# Tuning a minibinder against the bacterial ribonuclease P protein

The starting design is a 77-residue minibinder that lays its fourth strand alongside a strand of its target, the protein component of bacterial ribonuclease P.

Target sequence: MLPRRHRLSLRKDADAIYREGKRIQGKYFAIIVADQKEKSNTKIAVVVSRKVAKLAVERNRLRRRATQAIRLHLNELENGYNIICTAGKASGNASFDQLHESILNDLKNTGVVMEK

Starting binder: MKYRLKRTFEKDGERYTQIMTLFEEDGFDDVLFELVNLDTGGGADIQFPIDNMKEYTDEDKEELYNSIIDFMIKLIQ

Predicted structure:
């Protein structure tokens, strides 16, 4: 589970992120990145499509695994972004290592990962 | 603690079911939404944090339930 300061609530901002965000399609995830109106900790939500699995318990498991993969790289992210990561059909059979490598690469391609 | 609200509704000529589940997980209050388009079978699940769900009135729950519908519909298109 992500630390609370990095958890994106989709209650109020989801439409704006979807409308204004930049989209990157990865192998397992579709990622939307939007600038925050006021800069703070980057916030991330994980969404799981029903195409991934029929059983809710399996979608919950995938959401938790994807979240853990993101957690490993939180300190590498620039502040000031709202990010929605949607797990697609291919992610249902992916190993943790496959999810982890893919999402790091996707985040790099969005430009939110700090350069050394 | 757990609370669940399920409704079926029509929007733009299509039928949807949305389920909202409020629950505690790992010491935090969360909401889980599941939306399904009954005509196409498309859908998605989304989970995010909320605060103090035991203090929610029925009106608060109604407002939360309705707040995400347009986003969920766009998400599954």
């Amino acid at each position: 589970m992500l630390p609370r300061r990095h958890r994106l609530s989709l209650r109020k901002d989801a439409d704006a992120i979807y409308r204004e965000g930049k989209r990157i399609q990865g192998k397992y995830f579709a990622i939307i990145v939007a600038d925050q109106k006021e800069k703070s900790n980057t916030k991330i939500a994980v969404v799981v499509s029903r195409k991934v699995a029929k059983l809710a318990v399996e979608r919950n498991r995938l959401r938790r695994r994807a979240t853990q993969a993101i957690r490993l790289h939180l300190n590498e992210l620039e502040n000031g972004y709202n990010i929605i990561c949607t797990a697609g059909k291919a992610s249902g059979n992916a190993s943790f290592d496959q999810l982890h490598e893919s999402i790091l690469n996707d985040l790099k391609n969005t430009g939110v990962v700090m350069e050394k | 603690m757990k609370y669940r609200l399920k409704r079926t509704f029509e929007k733009d000529g299509e039928r949807y079911t949305q389920i909202m589940t409020l629950f505690e997980e790992d010491g935090f209050d969360d909401v889980l939404f599941e939306l399904v388009n009954l005509d196409t079978g498309g859908g998605a699940d989304i989970q995010f944090p909320i605060d103090n769900m035991k203090e929610y009135t029925d009106e608060d729950k109604e407002e939360l339930y309705n707040s995400i519908i347009d986003f969920m519909i766009k998400l599954i298109q």

Binder Gly43 and Asp45 form backbone hydrogen bonds with target Arg50 and Val48, respectively. The binder's helix covers target Leu10, Ala14, Tyr18 and Val47, while acidic binder side chains pair with target arginines. All structures and binding effects here are computed, and confirming them would take experiments.

## I68V

Q: Binder Ile68, in the helix, rests against target Leu10. What does a smaller valine do?

A: Predicted binding is about the same, and the replacement is not kept. Valine only grazes Leu10, suggesting that close packing from this position adds little.

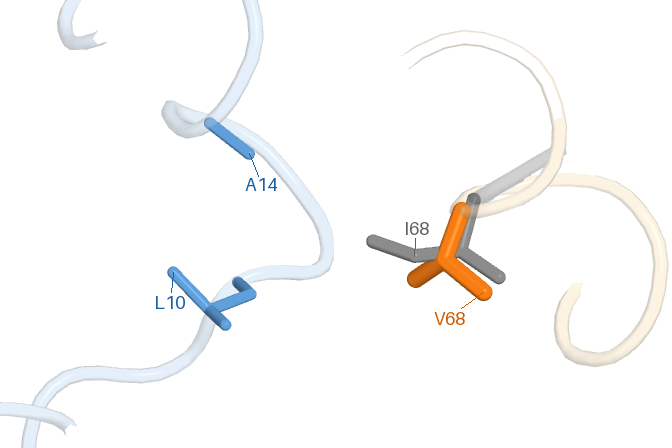
I68V near target Leu10 and Ala14, with the old side chain gray, the new one orange and target residues blue. Throughout, dashed lines are the polar contacts of just the one model drawn; some don't hold up in repeat predictions, and the text doesn't count them.

## A44V

Q: Binder Ala44, on strand 4, lightly brushes the target from Val47 to Arg50. How does valine compare?

A: It comes out ahead in the prediction and becomes the best design so far. Val44 sits against target Val47, and binder Ile50 gains a backbone hydrogen bond to target Arg4. Valine suits strands and probably fills space that alanine leaves open.

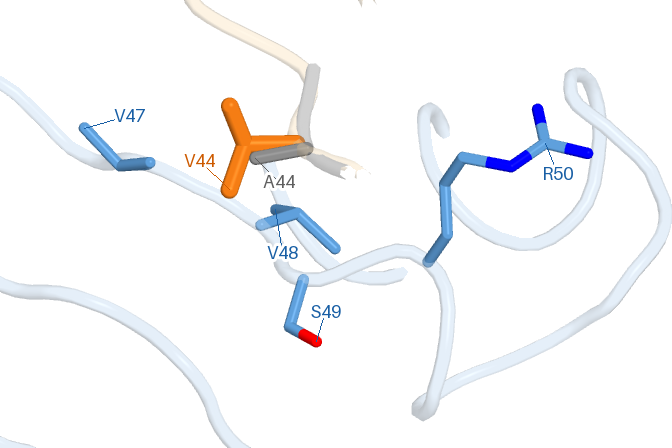
A44V beside target Val47, Val48, Ser49 and Arg50.

## I46V+Y56F

Q: Binder Ile46, on strand 4, contacts target Leu10 and Val47, while binder Tyr56, in a loop, hydrogen-bonds to target Arg11. What if both are trimmed?

A: Predicted binding is stronger, and both replacements carry forward. Val46 still meets target Val47, binder Phe71 now reaches target Leu10, and Phe56 only skims Arg11. Better hydrophobic packing may outweigh the lost hydrogen bond, but neither replacement can be credited alone.

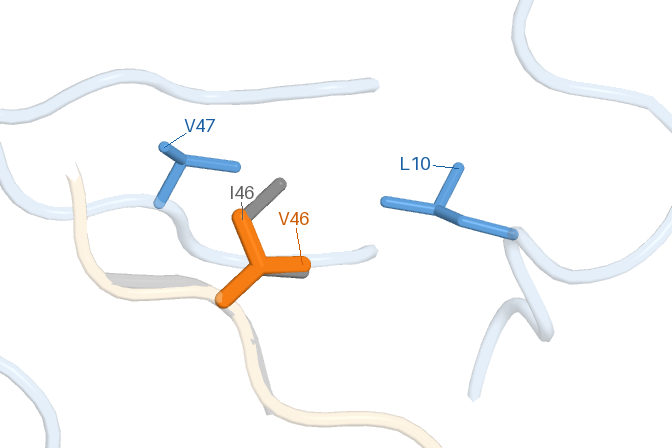
I46V with target Leu10 and Val47.

## D51F+F56Q

Q: Binder loop residue Asp51 forms a salt bridge with target Arg4, and binder Phe56 skims target Arg11. How do phenylalanine and glutamine fare in their places?

A: The variant falls far behind in the prediction and is dropped. It has no reliably modelled placement. Losing the salt bridge is a plausible cause, though the replacements are not separated here.

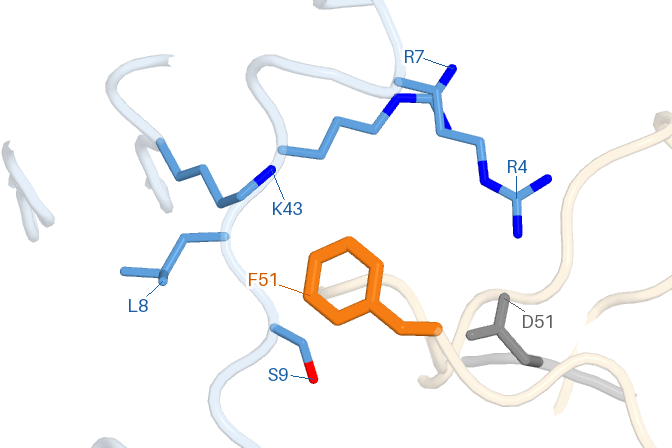
D51F laid onto the earlier design's pose, near target Arg4, Arg7, Leu8, Ser9 and Lys43.

## R7A

Q: The binder's own Arg7, on strand 1, makes no consistent target contact. Does alanine matter there?

A: It is expected to reduce affinity greatly, so arginine stays. Alanine makes no lasting contact either. Binder Phe28 gains contact with target Arg7, and binder Glu25 loses its salt bridge to target Arg64. These indirect shifts do not clearly explain the loss.

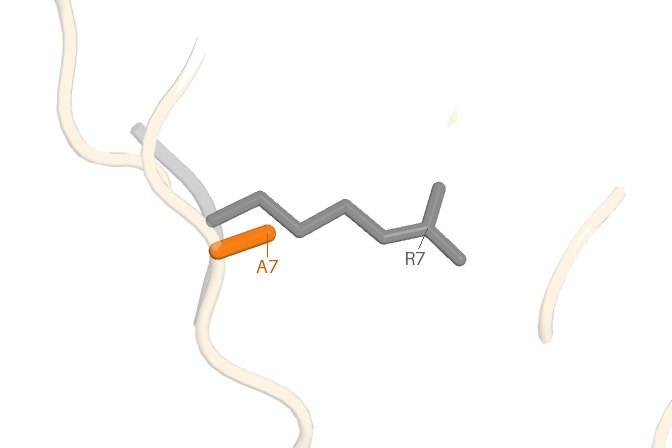
R7A on the binder, with no target residue close enough to draw.

## F48H

Q: Binder Phe48, on strand 4, lies across target Ser9, Leu10 and Arg11. What happens with histidine's ring?

A: Predicted binding is much weaker, and Phe48 stays. Histidine keeps Ser9 and Arg11 but misses Leu10. Binder Glu25, Phe28 and Val44 also lose contacts, while Gly41 and Ser67 gain some. A smaller, more polar ring probably covers the leucine poorly.

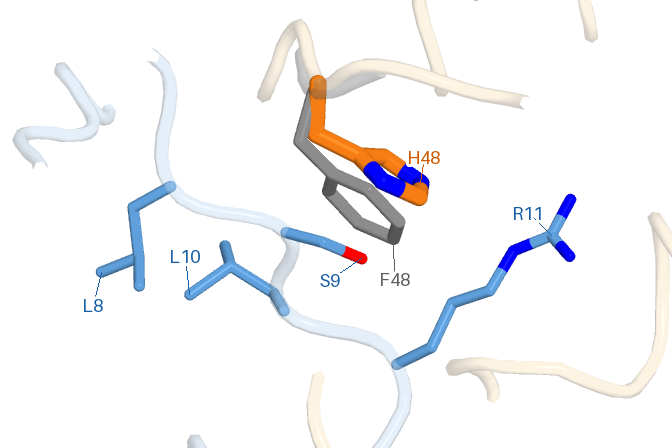
F48H against target Leu8, Ser9, Leu10 and Arg11.

## V44I+F56S

Q: Binder Val44 touches target Val47 and Val48, and binder Phe56 grazes target Arg11. What if the first grows and the second shrinks?

A: The pair is predicted to be very harmful and is discarded. Ile44 keeps only Val47, and Ser56 has no stable target contact. Binder Val46 reaches target Leu10, but binder Glu25 and Phe28 lose their arginine partners. Either strand crowding or an altered loop could be responsible.

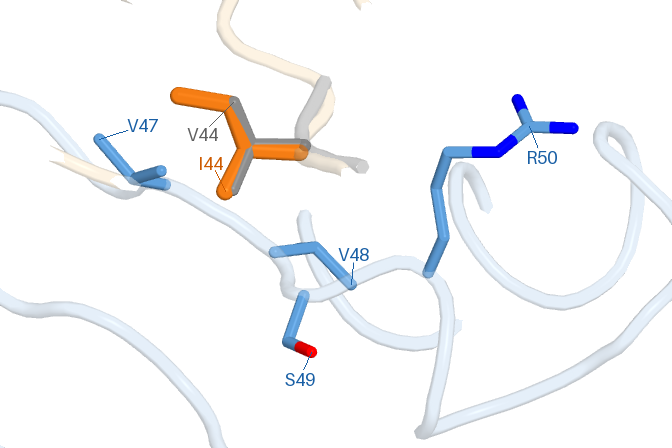
V44I alongside target Val47, Val48, Ser49 and Arg50.

## F28G+V44I

Q: Binder Phe28, on strand 3, leans on target Arg4. What comes of removing its ring while enlarging binder Val44, next to target Val47 and Val48?

A: This variant comes out far behind in the prediction, and neither replacement stays. Gly28 hardly reaches Arg4, although binder Asp29 gains a backbone hydrogen bond there. Ile44 extends to target Ser49, while binder Phe71 and Leu75 lose hydrophobic contacts. Isoleucine may displace the helix, but the missing ring could matter as much.

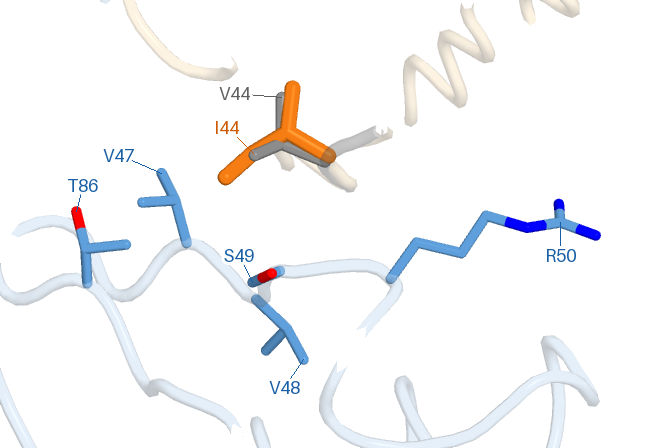
V44I among target Val47, Val48, Ser49, Arg50 and Thr86.

## Q47A

Q: Binder Gln47, on strand 4, lies against target Arg63 and hydrogen-bonds to it. What does alanine do?

A: Predicted binding is far weaker, so Gln47 remains. No dependable bound arrangement emerges. Alanine lacks both glutamine's reach and its amide, which likely help anchor the strand.

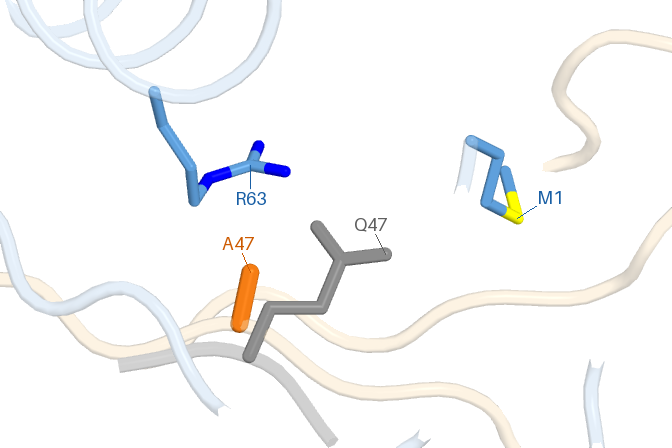
Q47A near target Met1 and Arg63.

## K74N

Q: Binder Lys74, in the helix, rests on target Tyr18. How does a shorter, neutral asparagine compare?

A: It is expected to enhance affinity and joins the best design so far. Asn74 keeps the Tyr18 contact, and binder Phe71 gains a backbone hydrogen bond to target Asp15. Shedding positive charge may suit this arginine-rich target, even though binder Asp70 now approaches the similarly charged Asp15 and binder Glu25 loses its bridge to target Arg64.

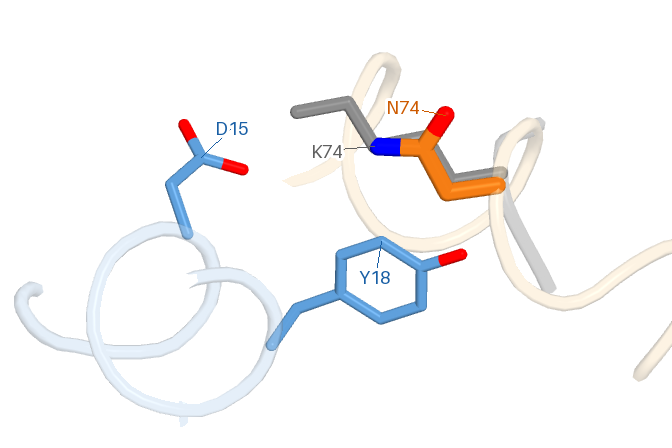
K74N with target Asp15 and Tyr18.

## G42D

Q: Binder Gly42, on strand 4, has only glancing contact with target Arg50. What does an aspartate bring?

A: Predicted affinity is essentially unchanged, and glycine stays. Asp42 forms a salt bridge with target Lys51, while binder Glu25 leaves target Met1. The new ion pair may merely repay the cost of shedding water.

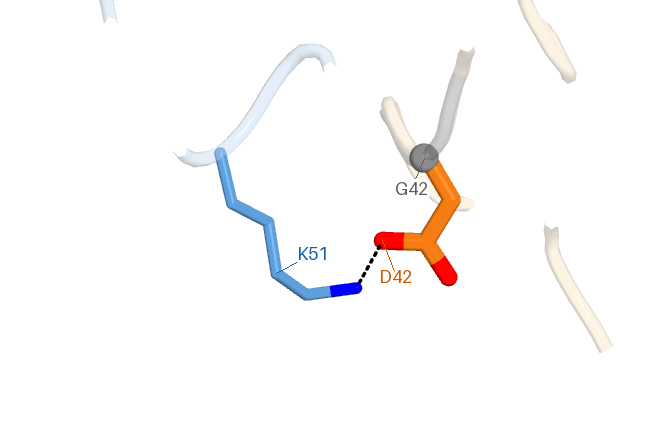
G42D next to target Lys51.

## V36S

Q: Binder Val36, on strand 3, sits against target Arg50. What if it becomes a polar serine?

A: The replacement is predicted to be very harmful and is rejected. Serine keeps the contact and even adds a hydrogen bond to Arg50, so contacts alone do not explain this. Valine may support the binder's sheet better.

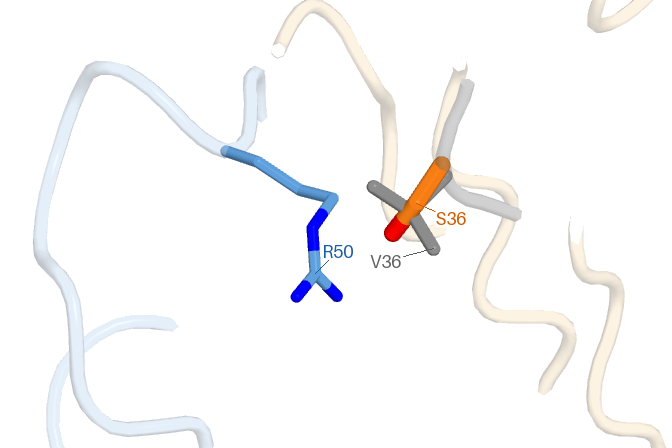
V36S beside target Arg50.

## F56Q

Q: Binder Phe56 skims target Arg11 from its loop. What does glutamine do on its own?

A: It is predicted to be harmless, but offers no gain and is not adopted. Gln56 also just brushes Arg11, and binder Pro49 loses contact with target Leu8. This points to D51F as the likelier problem in D51F+F56Q, although that variant lacks K74N.

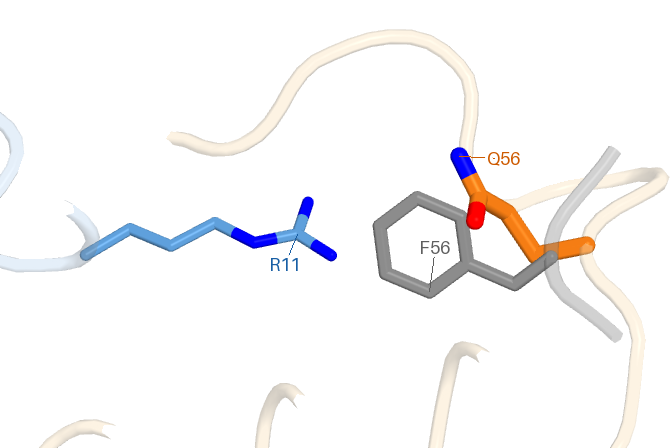
F56Q near target Arg11.

## G43F

Q: Binder Gly43 pairs its backbone with that of target Arg50. What follows from adding a phenylalanine ring?

A: Predicted binding is much weaker, and glycine is retained. The binder's position becomes uncertain, plausibly because the ring cannot fit where the strands meet.

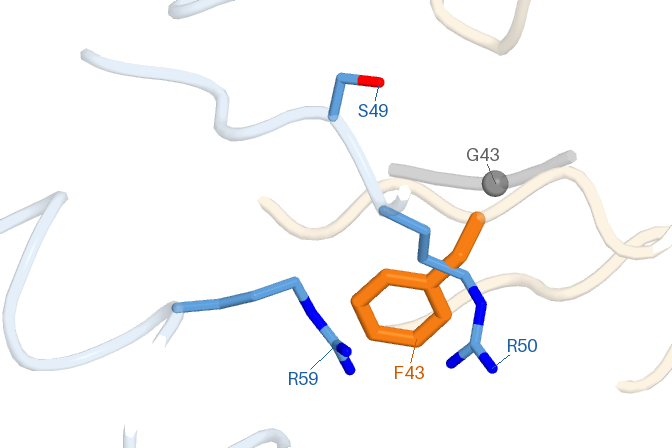
G43F overlaid on the earlier design's pose, with target Ser49, Arg50 and Arg59.

## F28R

Q: Binder Phe28 presents its ring to target Arg4. How does arginine fare there?

A: It comes out behind in the prediction and is set aside. Arg28 still touches target Arg4 but lies near target Arg7, and binder Pro49 loses target Leu8. Repulsion between positive charges is the likely cost.

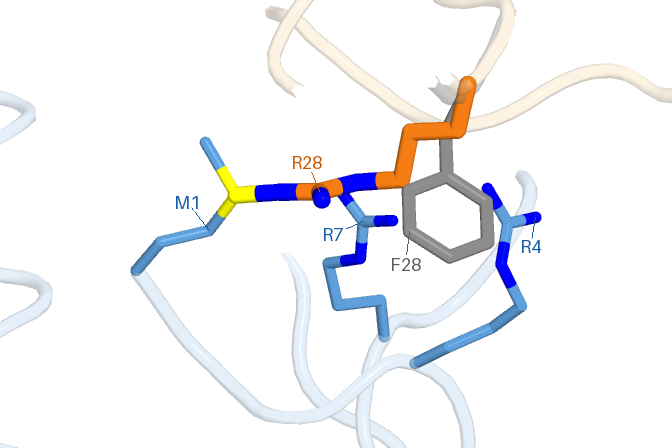
F28R with target Met1, Arg4 and Arg7.

## P49Q

Q: Binder Pro49, on strand 4, nestles against target Arg7, Leu8 and Ser9, with a backbone hydrogen bond to Ser9. What does glutamine change?

A: It is expected to reduce affinity sharply, so proline stays. The variant cannot be placed with confidence. Proline's rigid ring probably shapes the strand to fit this target loop.

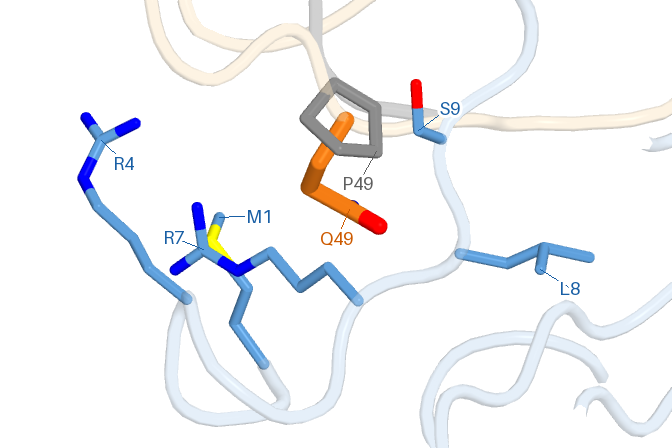
P49Q among target Met1, Arg4, Arg7, Leu8 and Ser9.

## G43D

Q: Binder Gly43 hydrogen-bonds to the backbone of target Arg50. What about aspartate in this positively charged neighborhood?

A: The variant lands far behind in the prediction and is dropped, with no trustworthy bound structure. Since aromatic and acidic replacements fare alike, the position seems to need glycine's small size or backbone freedom.

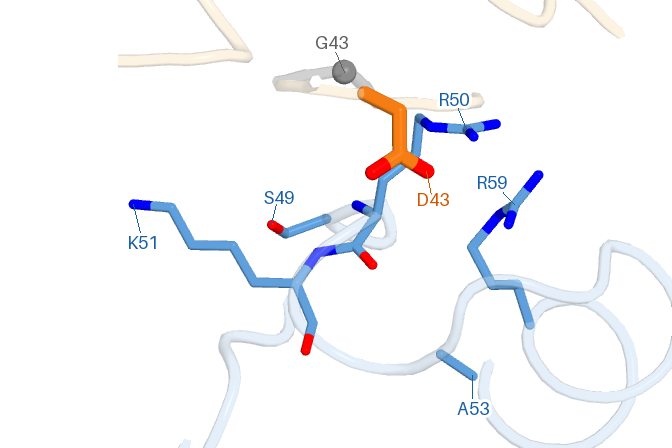
G43D laid onto the earlier design's pose, near target Ser49, Arg50, Lys51, Ala53 and Arg59.

## A44V+I46V+Y56F+K74N

The best design overall combines these replacements. Its predicted binding is far stronger than the starting design's, and its interface is modelled with confidence.

Final binder: MKYRLKRTFEKDGERYTQIMTLFEEDGFDDVLFELVNLDTGGGVDVQFPIDNMKEFTDEDKEELYNSIIDFMINLIQ

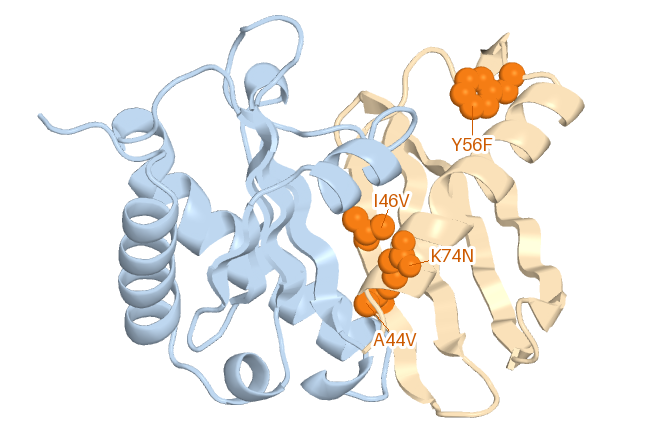
The final complex, with the target pale blue, the binder pale orange and side chains that differ from the start as orange spheres.

## What this target wants from a binder

The predictions favor a closely fitted strand. Binder Gly43 and Asp45 pair with the target backbone, and Asp45 also forms a salt bridge with target Arg59. Compact valines at binder positions 44 and 46 meet target Val47. Further along, the favored binder residues are a hydrogen-bonding Gln47 at target Arg63, a nonpolar aromatic Phe48 over target Leu10, and a rigid Pro49 against the neighboring target loop.

Around the strand, they favor binder Val36 against target Arg50, with aromatic Phe28 and probably acidic Asp51 facing target Arg4. On the binder's helix, Phe71 and Leu75 cover the hydrophobic patch, and neutral Asn74 is preferred to lysine beside target Tyr18.

In the binder, the predictions argue against adding a side chain at 43, positive charge at 28 or polar replacements at 36 and 48, and against removing Gln47 or Pro49. Isoleucine at 44 is suspect, though never tested alone. An added salt bridge or hydrogen bond does not guarantee stronger predicted binding, and even a residue away from the interface, such as binder Arg7, can be worth preserving.